# Nanobody substitutions against an HPr phosphocarrier protein

The target was an HPr family phosphocarrier protein from Bacillota. Its binding site combined hydrophobic helical surface with neighbouring loops and several charged side chains.

Target sequence: MTKKMQLARIEDVKAFVRFAMTRDYDMELSSGRYVVDAKSIMGIFSLDLTRPMVLTAHCDADAELDAAVAPYLYTEE

Starting nanobody: EVQLQESGGGLVQAGGSLRLSCAASGRTSSILAVGWFRQAPGKEREFVAEILWSSGSTYYADSVKGRFTISRDNAKNTVYLQMNSLKPEDTAVYYCAAVTRSDGLWDYWGQGTQVTVSS

Predicted complex (target, then binder):
Amino acid sequence: MTKKMQLARIEDVKAFVRFAMTRDYDMELSSGRYVVDAKSIMGIFSLDLTRPMVLTAHCDADAELDAAVAPYLYTEE
Amino acid sequence: EVQLQESGGGLVQAGGSLRLSCAASGRTSSILAVGWFRQAPGKEREFVAEILWSSGSTYYADSVKGRFTISRDNAKNTVYLQMNSLKPEDTAVYYCAAVTRSDGLWDYWGQGTQVTVSS
Repeated sequence: MTKKMQLARIEDVKAFVRFAMTRDYDMELSSGRYVVDAKSIMGIFSLDLTRPMVLTAHCDADAELDAAVAPYLYTEE
Repeated sequence: EVQLQESGGGLVQAGGSLRLSCAASGRTSSILAVGWFRQAPGKEREFVAEILWSSGSTYYADSVKGRFTISRDNAKNTVYLQMNSLKPEDTAVYYCAAVTRSDGLWDYWGQGTQVTVSS
């Protein structure tokens, strides 16, 4: 499962990581050539937060994930 | 432990420019990000801008986008806020703050510097 999103602010990163830490499954965030563990705030701080990123969640369906990602979903124009 | 000191505040006419500085000292290698906040009399402190130390990623409040620019000089352990096209509503005490831990937010704060924009 993948979602295109942006964690533009430090507060957004911390909030999303707090959610991610509650999940049993692996999640990654990718930006260009870089892939980091979505549960690692230090890893995410190494990314360029001015750009959108792709969340890869290794799960089938998770309504709580959908709700947690919704504020950060990125739509191209 | 990190100590932060703001400077560069003052009185400026609307439309003018100022550059604020935030000099960091102490355990500066622990700094993950620096941000600027402001507080006008009778109002809650509001976020202005932030910059990540390593990547240089920036983020701005909507009210200052296009007018303010945050930057860093890692060699001097200093973060700057370039404020252009100033408006009377930008009048406030400006604070810099630092994030030094992955599990905290703004852990360290400066004393503040006054910016007054006259019409």

All structures and binding changes here were computational predictions, not experimental observations. Numbering runs sequentially along each chain, without an antibody scheme.

At the start, the binder's CDR1 loop met target Met42 and Phe45, CDR2 reached target Ala8 to Ile10 and the loop around Leu49, and CDR3 lay against target Ile10, Glu11 and Lys14. Each trial altered the template, meaning the best nanobody so far, and was compared with it.

## Trial 1: Phe32 and Phe57

Phenylalanine in place of both Leu32 and Ser57 scored below the template, which was kept. Leu32 had rested against target Met42 and Phe45, while Ser57 had hydrogen-bonded to target Asp48 and the Leu49 backbone. Phenylalanine's side chain cannot form such bonds, but the variant could not be placed reliably, leaving the cause uncertain.

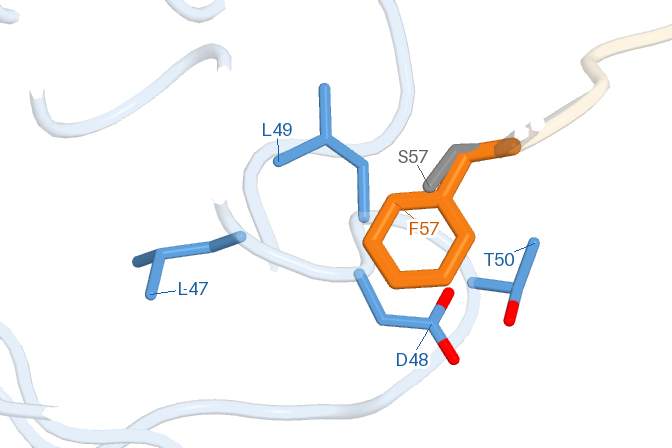
Phenylalanine (orange) in place of Ser57 (gray), overlaid on the earlier pose beside target Leu47 to Thr50 (blue). Each close-up shows one of several predicted models, with close polar atoms joined by dashes; the text follows the consensus of the predictions, so the two can differ.

## Trial 2: Tyr104

Tyrosine in place of Gly104 brought a predicted gain and became the template. This CDR3 position kept its backbone hydrogen bond to target Lys14, and the new ring reached target Ile10, Met42 and Phe45. Covering that hydrophobic surface probably outweighed the contacts lost by the binder's Leu32 and Leu105.

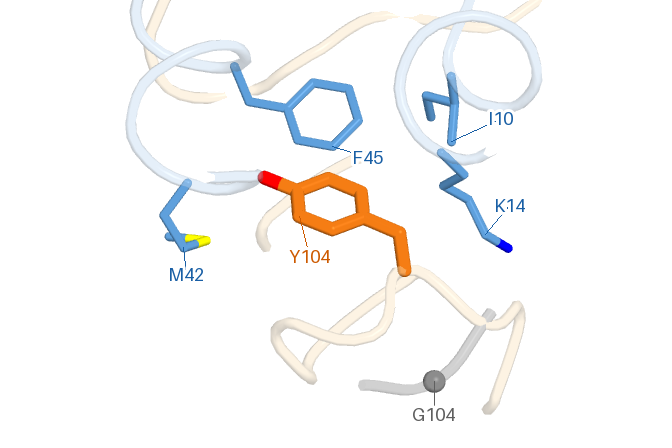
Tyrosine in place of Gly104 near target Ile10, Lys14, Met42 and Phe45, with the old binder overlaid on the new pose.

## Trial 3: Val52 and Glu105

Valine in place of Leu52, with glutamate in place of Leu105, scored above the template and replaced it. Val52 retained target Ile10 and Phase-side contact with Phe45 but gave up Leu49. Where Leu105 had only grazed target Lys14, glutamate formed a salt bridge, despite the like charge of target Glu11 nearby. The binder's Leu32 also regained its contacts, so the credit could not be divided.

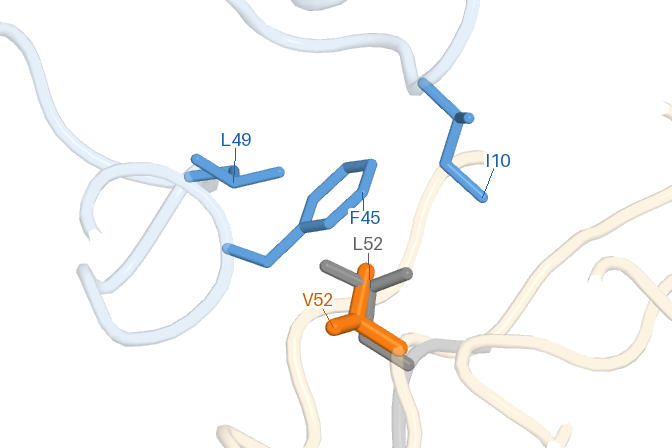
Valine in place of Leu52, with target Ile10, Phe45 and Leu49.

## Trial 4: Leu104

Leucine in place of Tyr104 gave a predicted loss and was dropped. It preserved the backbone bond to target Lys14 and contact with Ile41, but no longer reached target Met42. The broader aromatic ring apparently covered this patch better.

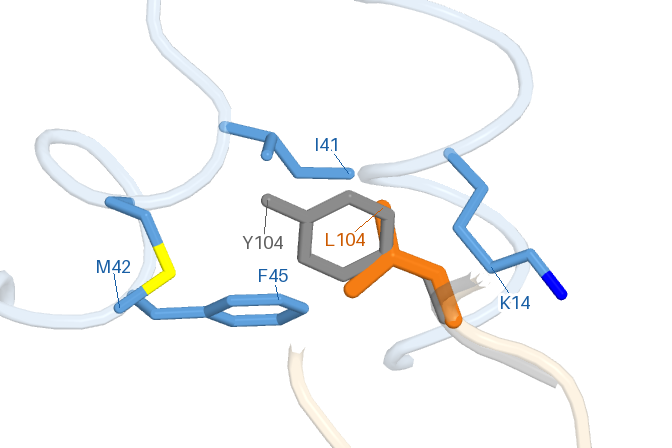
Leucine in place of Tyr104, with target Lys14, Ile41, Met42 and Phe45.

## Trial 5: Tyr32 and Val50

With tyrosine in place of Leu32 and valine in place of Glu50, the design scored far below the template and was discarded. No dependable pose emerged. Valine could not supply Glu50's hydrogen bond to the target Ile10 backbone, and tyrosine may have crowded target Met42 and Phe45.

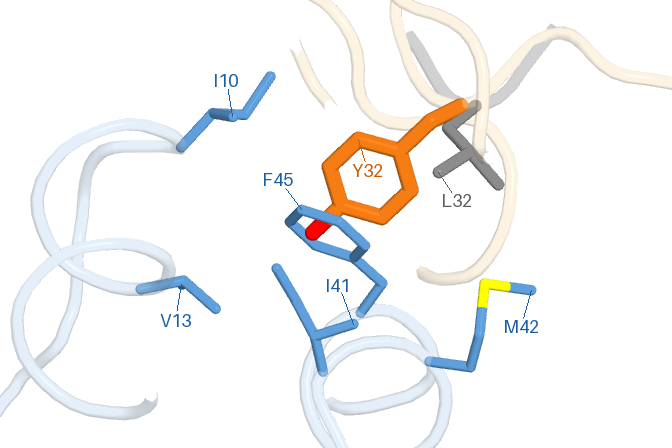
Tyrosine in place of Leu32, overlaid on the earlier pose near target Ile10, Met42 and Phe45.

## Trial 6: Leu101 and Val105

Leucine in place of Arg101 and valine in place of Glu105 produced a predicted loss, so the template stood. Leu101 met target Met42 more fully than arginine had, but Val105 merely brushed target Lys14. Losing the salt bridge may have mattered, as may the contacts shed by the binder's Leu32 and Ala33.

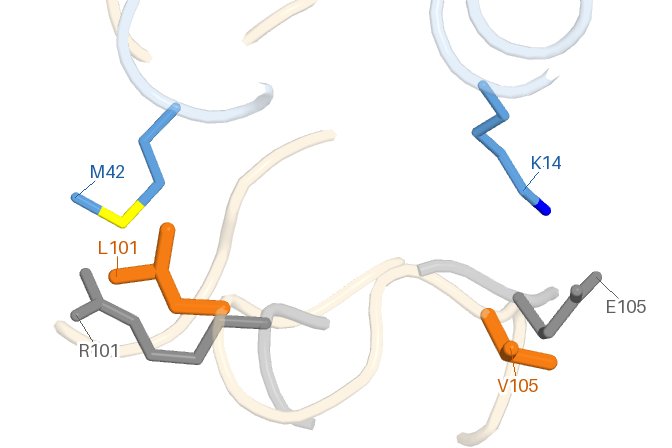
Leucine in place of Arg101 and valine in place of Glu105, with target Lys14 and Met42.

## Trial 7: Gly54 and Asn59

Glycine in place of Ser54, plus asparagine in place of Tyr59, scored below the template and was set aside. Ser54's hydrogen bond to the target Phe45 backbone vanished. Asn59 still touched target Ala8 and Arg9, though with a smaller side chain. Either change could have loosened CDR2's fit.

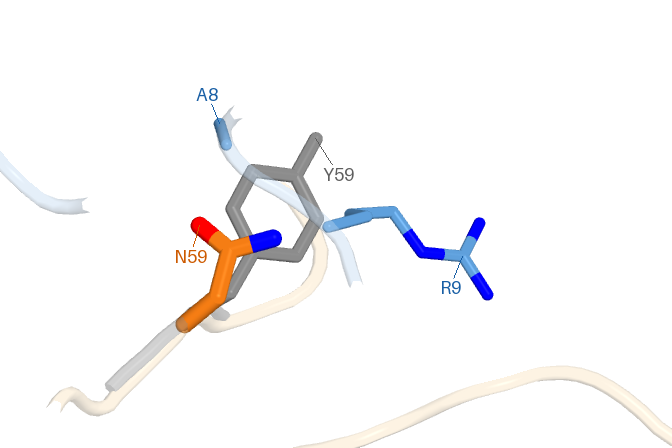
Asparagine in place of Tyr59, with target Ala8 and Arg9.

## Trial 8: Gly33 and Tyr57

A large predicted loss followed glycine in place of Ala33 and tyrosine in place of Ser57, and neither was kept. Ala33 had touched target Ile10, and Ser57 had bonded to the target Leu49 backbone. The variant's position was uncertain, so crowding by the ring remained only a possibility.

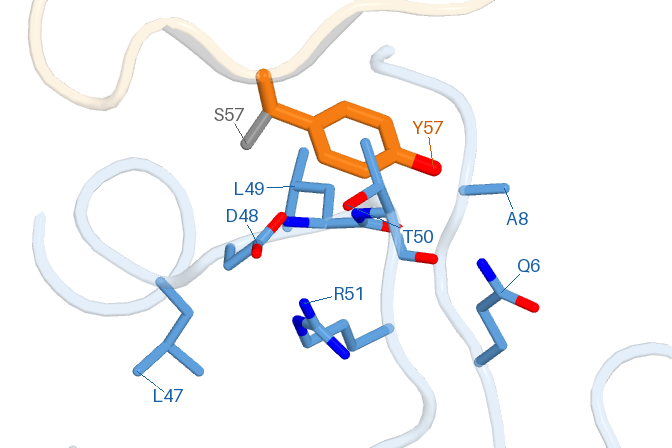
Tyrosine in place of Ser57, overlaid on the earlier pose near target Leu47 to Arg51.

## Trial 9: Met54 and Met99

Methionine in place of both Ser54 and Val99 yielded a predicted gain and a new template. Met54 traded serine's bond to the target Phe45 backbone for contact with target Ser46. Met99 reached target Ile10, which valine no longer touched consistently, while the binder's Ala33 lost that contact. The longer, flexible side chains plausibly filled gaps.

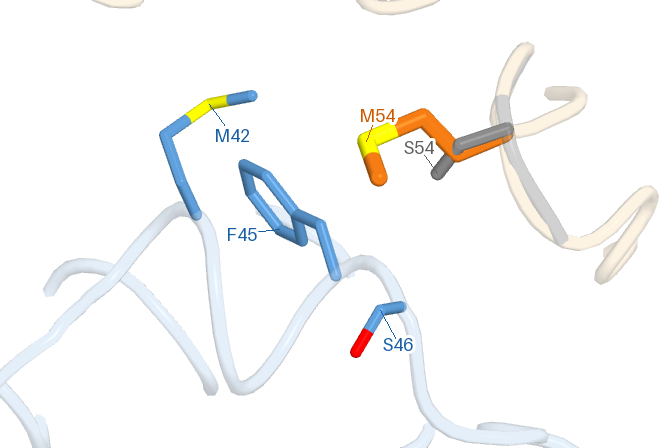
Methionine in place of Ser54, with target Met42, Phe45 and Ser46.

## Trial 10: Asn57

Asparagine in place of Ser57 scored far below the template, which stayed. The hydrogen bond moved from the backbone of target Leu49 to that of Leu47, and the binder's Met54 lost target Ser46. Even a modestly larger polar residue seemed to disturb the fit here.

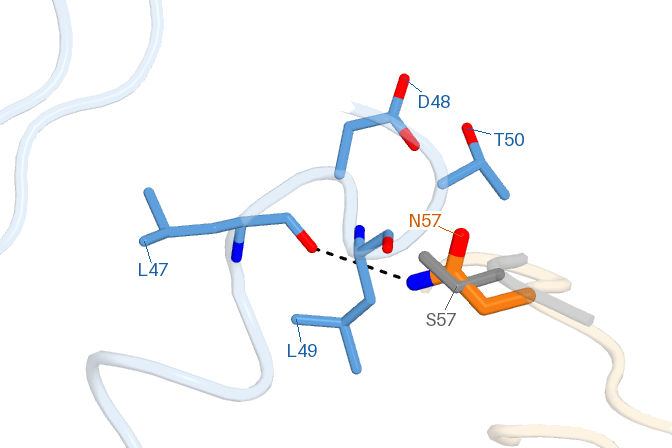
Asparagine in place of Ser57, with target Leu47 to Thr50.

## Trial 11: Val32 and Arg55

Valine in place of Leu32 and arginine in place of Ser55 scored above the template, and both were carried forward. Val32 held the same target partners, Met42 and Phe45. Arg55 gave up serine's bond to the target Phe45 backbone, but hydrogen-bonded to target Tyr34 and lay along Tyr34, Ser46 and Leu47. That wider footprint was a plausible contributor, though neither substitution was tested alone.

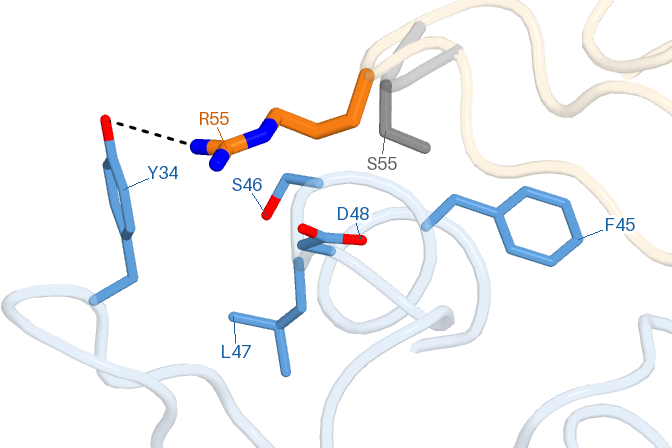
Arginine in place of Ser55, with target Tyr34 and Phe45 to Asp48.

## Trial 12: Lys55 and Thr59

Lysine in place of Arg55, alongside threonine in place of Tyr59, led to a predicted loss and was not retained. Lysine kept the positive charge but lost target Tyr34, suggesting that arginine's reach and flat tip mattered. Thr59 bonded to the target Ala8 backbone and the binder's Glu50 gained a salt bridge to target Arg9, apparently without compensating.

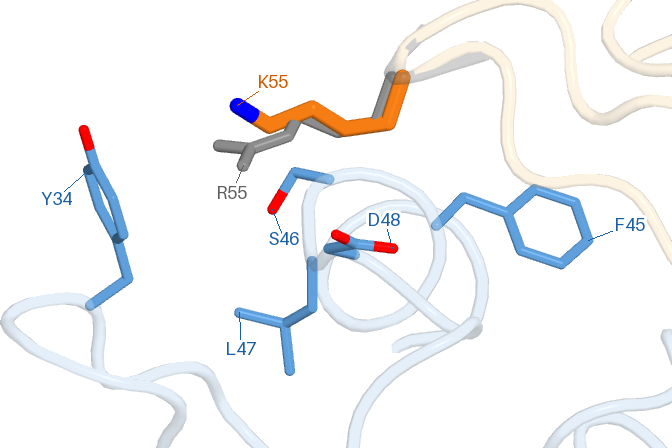
Lysine in place of Arg55, with target Tyr34 and Phe45 to Asp48.

## Trial 13: Val33 and Trp105

The variant with valine in place of Ala33 and tryptophan in place of Glu105 scored far below the template and was dropped. Ala33 had only skimmed target Ile10, and tryptophan could not replace the salt bridge to target Lys14. Without a trustworthy pose, the two effects could not be separated.

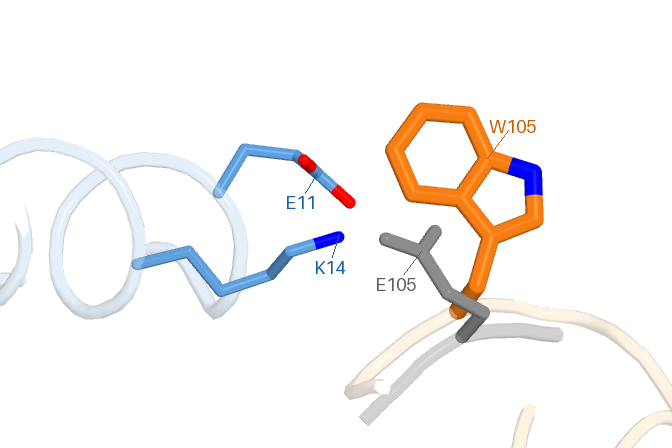
Tryptophan in place of Glu105, with target Glu11 and Lys14.

## Trial 14: Asn57 and Asp105

Asparagine in place of Ser57 and aspartate in place of Glu105 caused a large predicted loss, leaving the template unchanged. Asp105 preserved the salt bridge to target Lys14, and Asn57 bonded to the backbones of target Leu47 and Leu49. However, the binder's Arg55 shifted its packing from target Tyr34 to Asp48. Given trial 10, asparagine was the likelier cause.

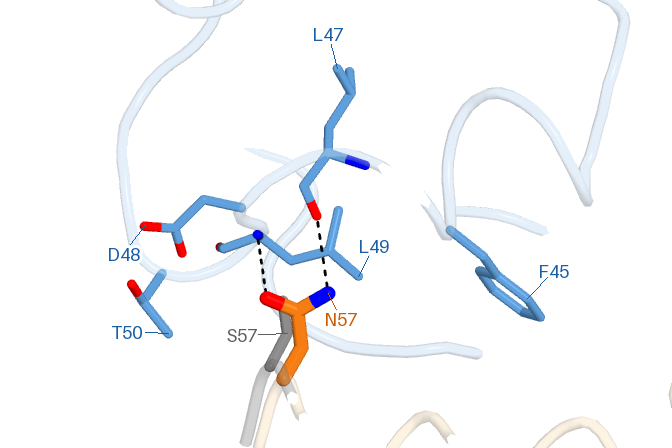
Asparagine in place of Ser57, with target Phe45 and Leu47 to Thr50.

## Trial 15: Tyr32

Tyrosine in place of Val32 scored far below the template and was discarded. The ring kept target Phe45 and exchanged Met42 for Ile10, while the binder's Val52 lost target Ile10 and Phe45, and its Met54 lost target Ser46. The bulky ring appeared to displace its neighbours.

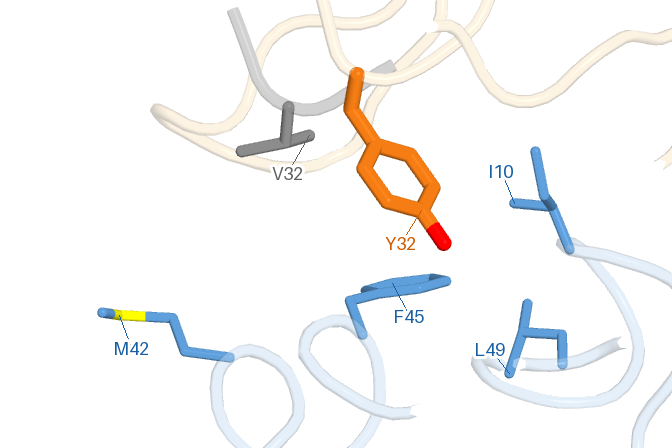
Tyrosine in place of Val32, with target Ile10, Met42, Phe45 and Leu49.

## Trial 16: Leu50 and Glu57

For leucine in place of Glu50 and glutamate in place of Ser57, the predicted loss was large, and the template remained. The complex could not be modelled with confidence. Both original residues had bonded to target backbone, at Ile10 and Leu49 respectively, and Glu57 may also have been repelled by target Asp48.

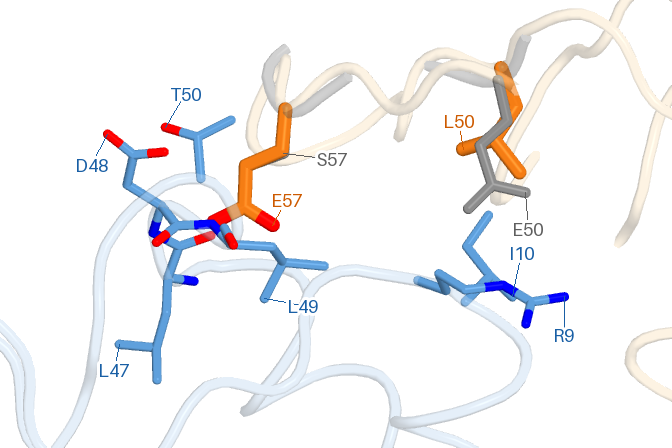
Leucine in place of Glu50 and glutamate in place of Ser57, overlaid on the earlier pose near target Arg9, Ile10, Asp48 and Leu49.

## Trial 17: Pro55 and Ser58

Proline in place of Arg55, with serine in place of Thr58, scored below the template and was not adopted. Proline kept target Ser46 but lost Tyr34 and Leu47, and the binder's Met54 slipped off target Ser46. Position 58 only grazed target Thr50 either way, making proline the more probable cause.

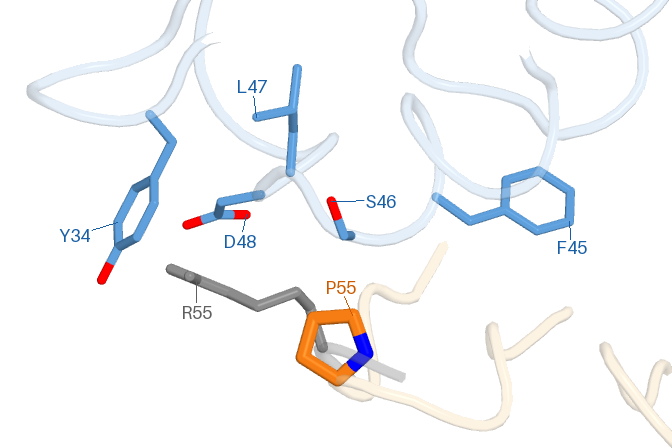
Proline in place of Arg55, with target Tyr34 and Phe45 to Asp48.

## What this target wants from a binder

The best design came from trial 11 and scored far above the start, with a confidently modelled interface. It carried the new residues Val32, Val52, Met54, Arg55, Met99, Tyr104 and Glu105.

Final nanobody: EVQLQESGGGLVQAGGSLRLSCAASGRTSSIVAVGWFRQAPGKEREFVAEIVWMRGSTYYADSVKGRFTISRDNAKNTVYLQMNSLKPEDTAVYYCAAMTRSDYEWDYWGQGTQVTVSS

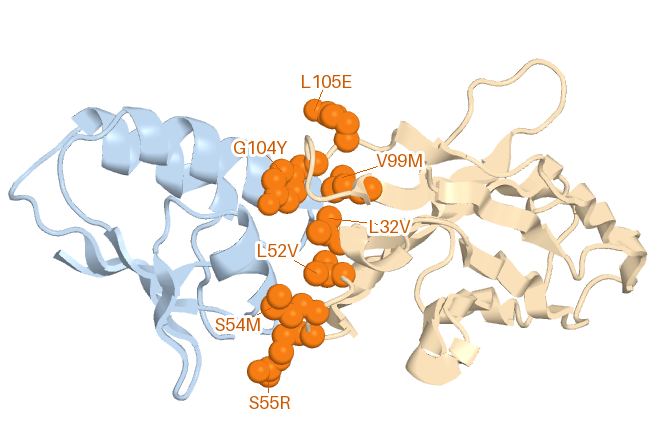
The final complex, with the target pale blue, the binder pale orange and substituted side chains as orange spheres.

The predictions favored covering target Ile10, Ile41, Met42 and Phase45's hydrophobic patch with well-sized side chains: compact aliphatics at binder positions 32 and 52, methionines at 54 and 99, and an aromatic ring at 104, with Trp106 retained against target Ile10.

Around that core, they favored binder Glu50 and Ser57 bonding to target backbone, Tyr59 beside target Ala8 and Arg9, Arg55 reaching target Tyr34, and an acidic residue at 105 facing target Lys14. Many of these preferences rested on paired substitutions. The clearest things to avoid were an aromatic ring at binder position 32, anything larger than serine at 57, and trading the ring at 104 for leucine.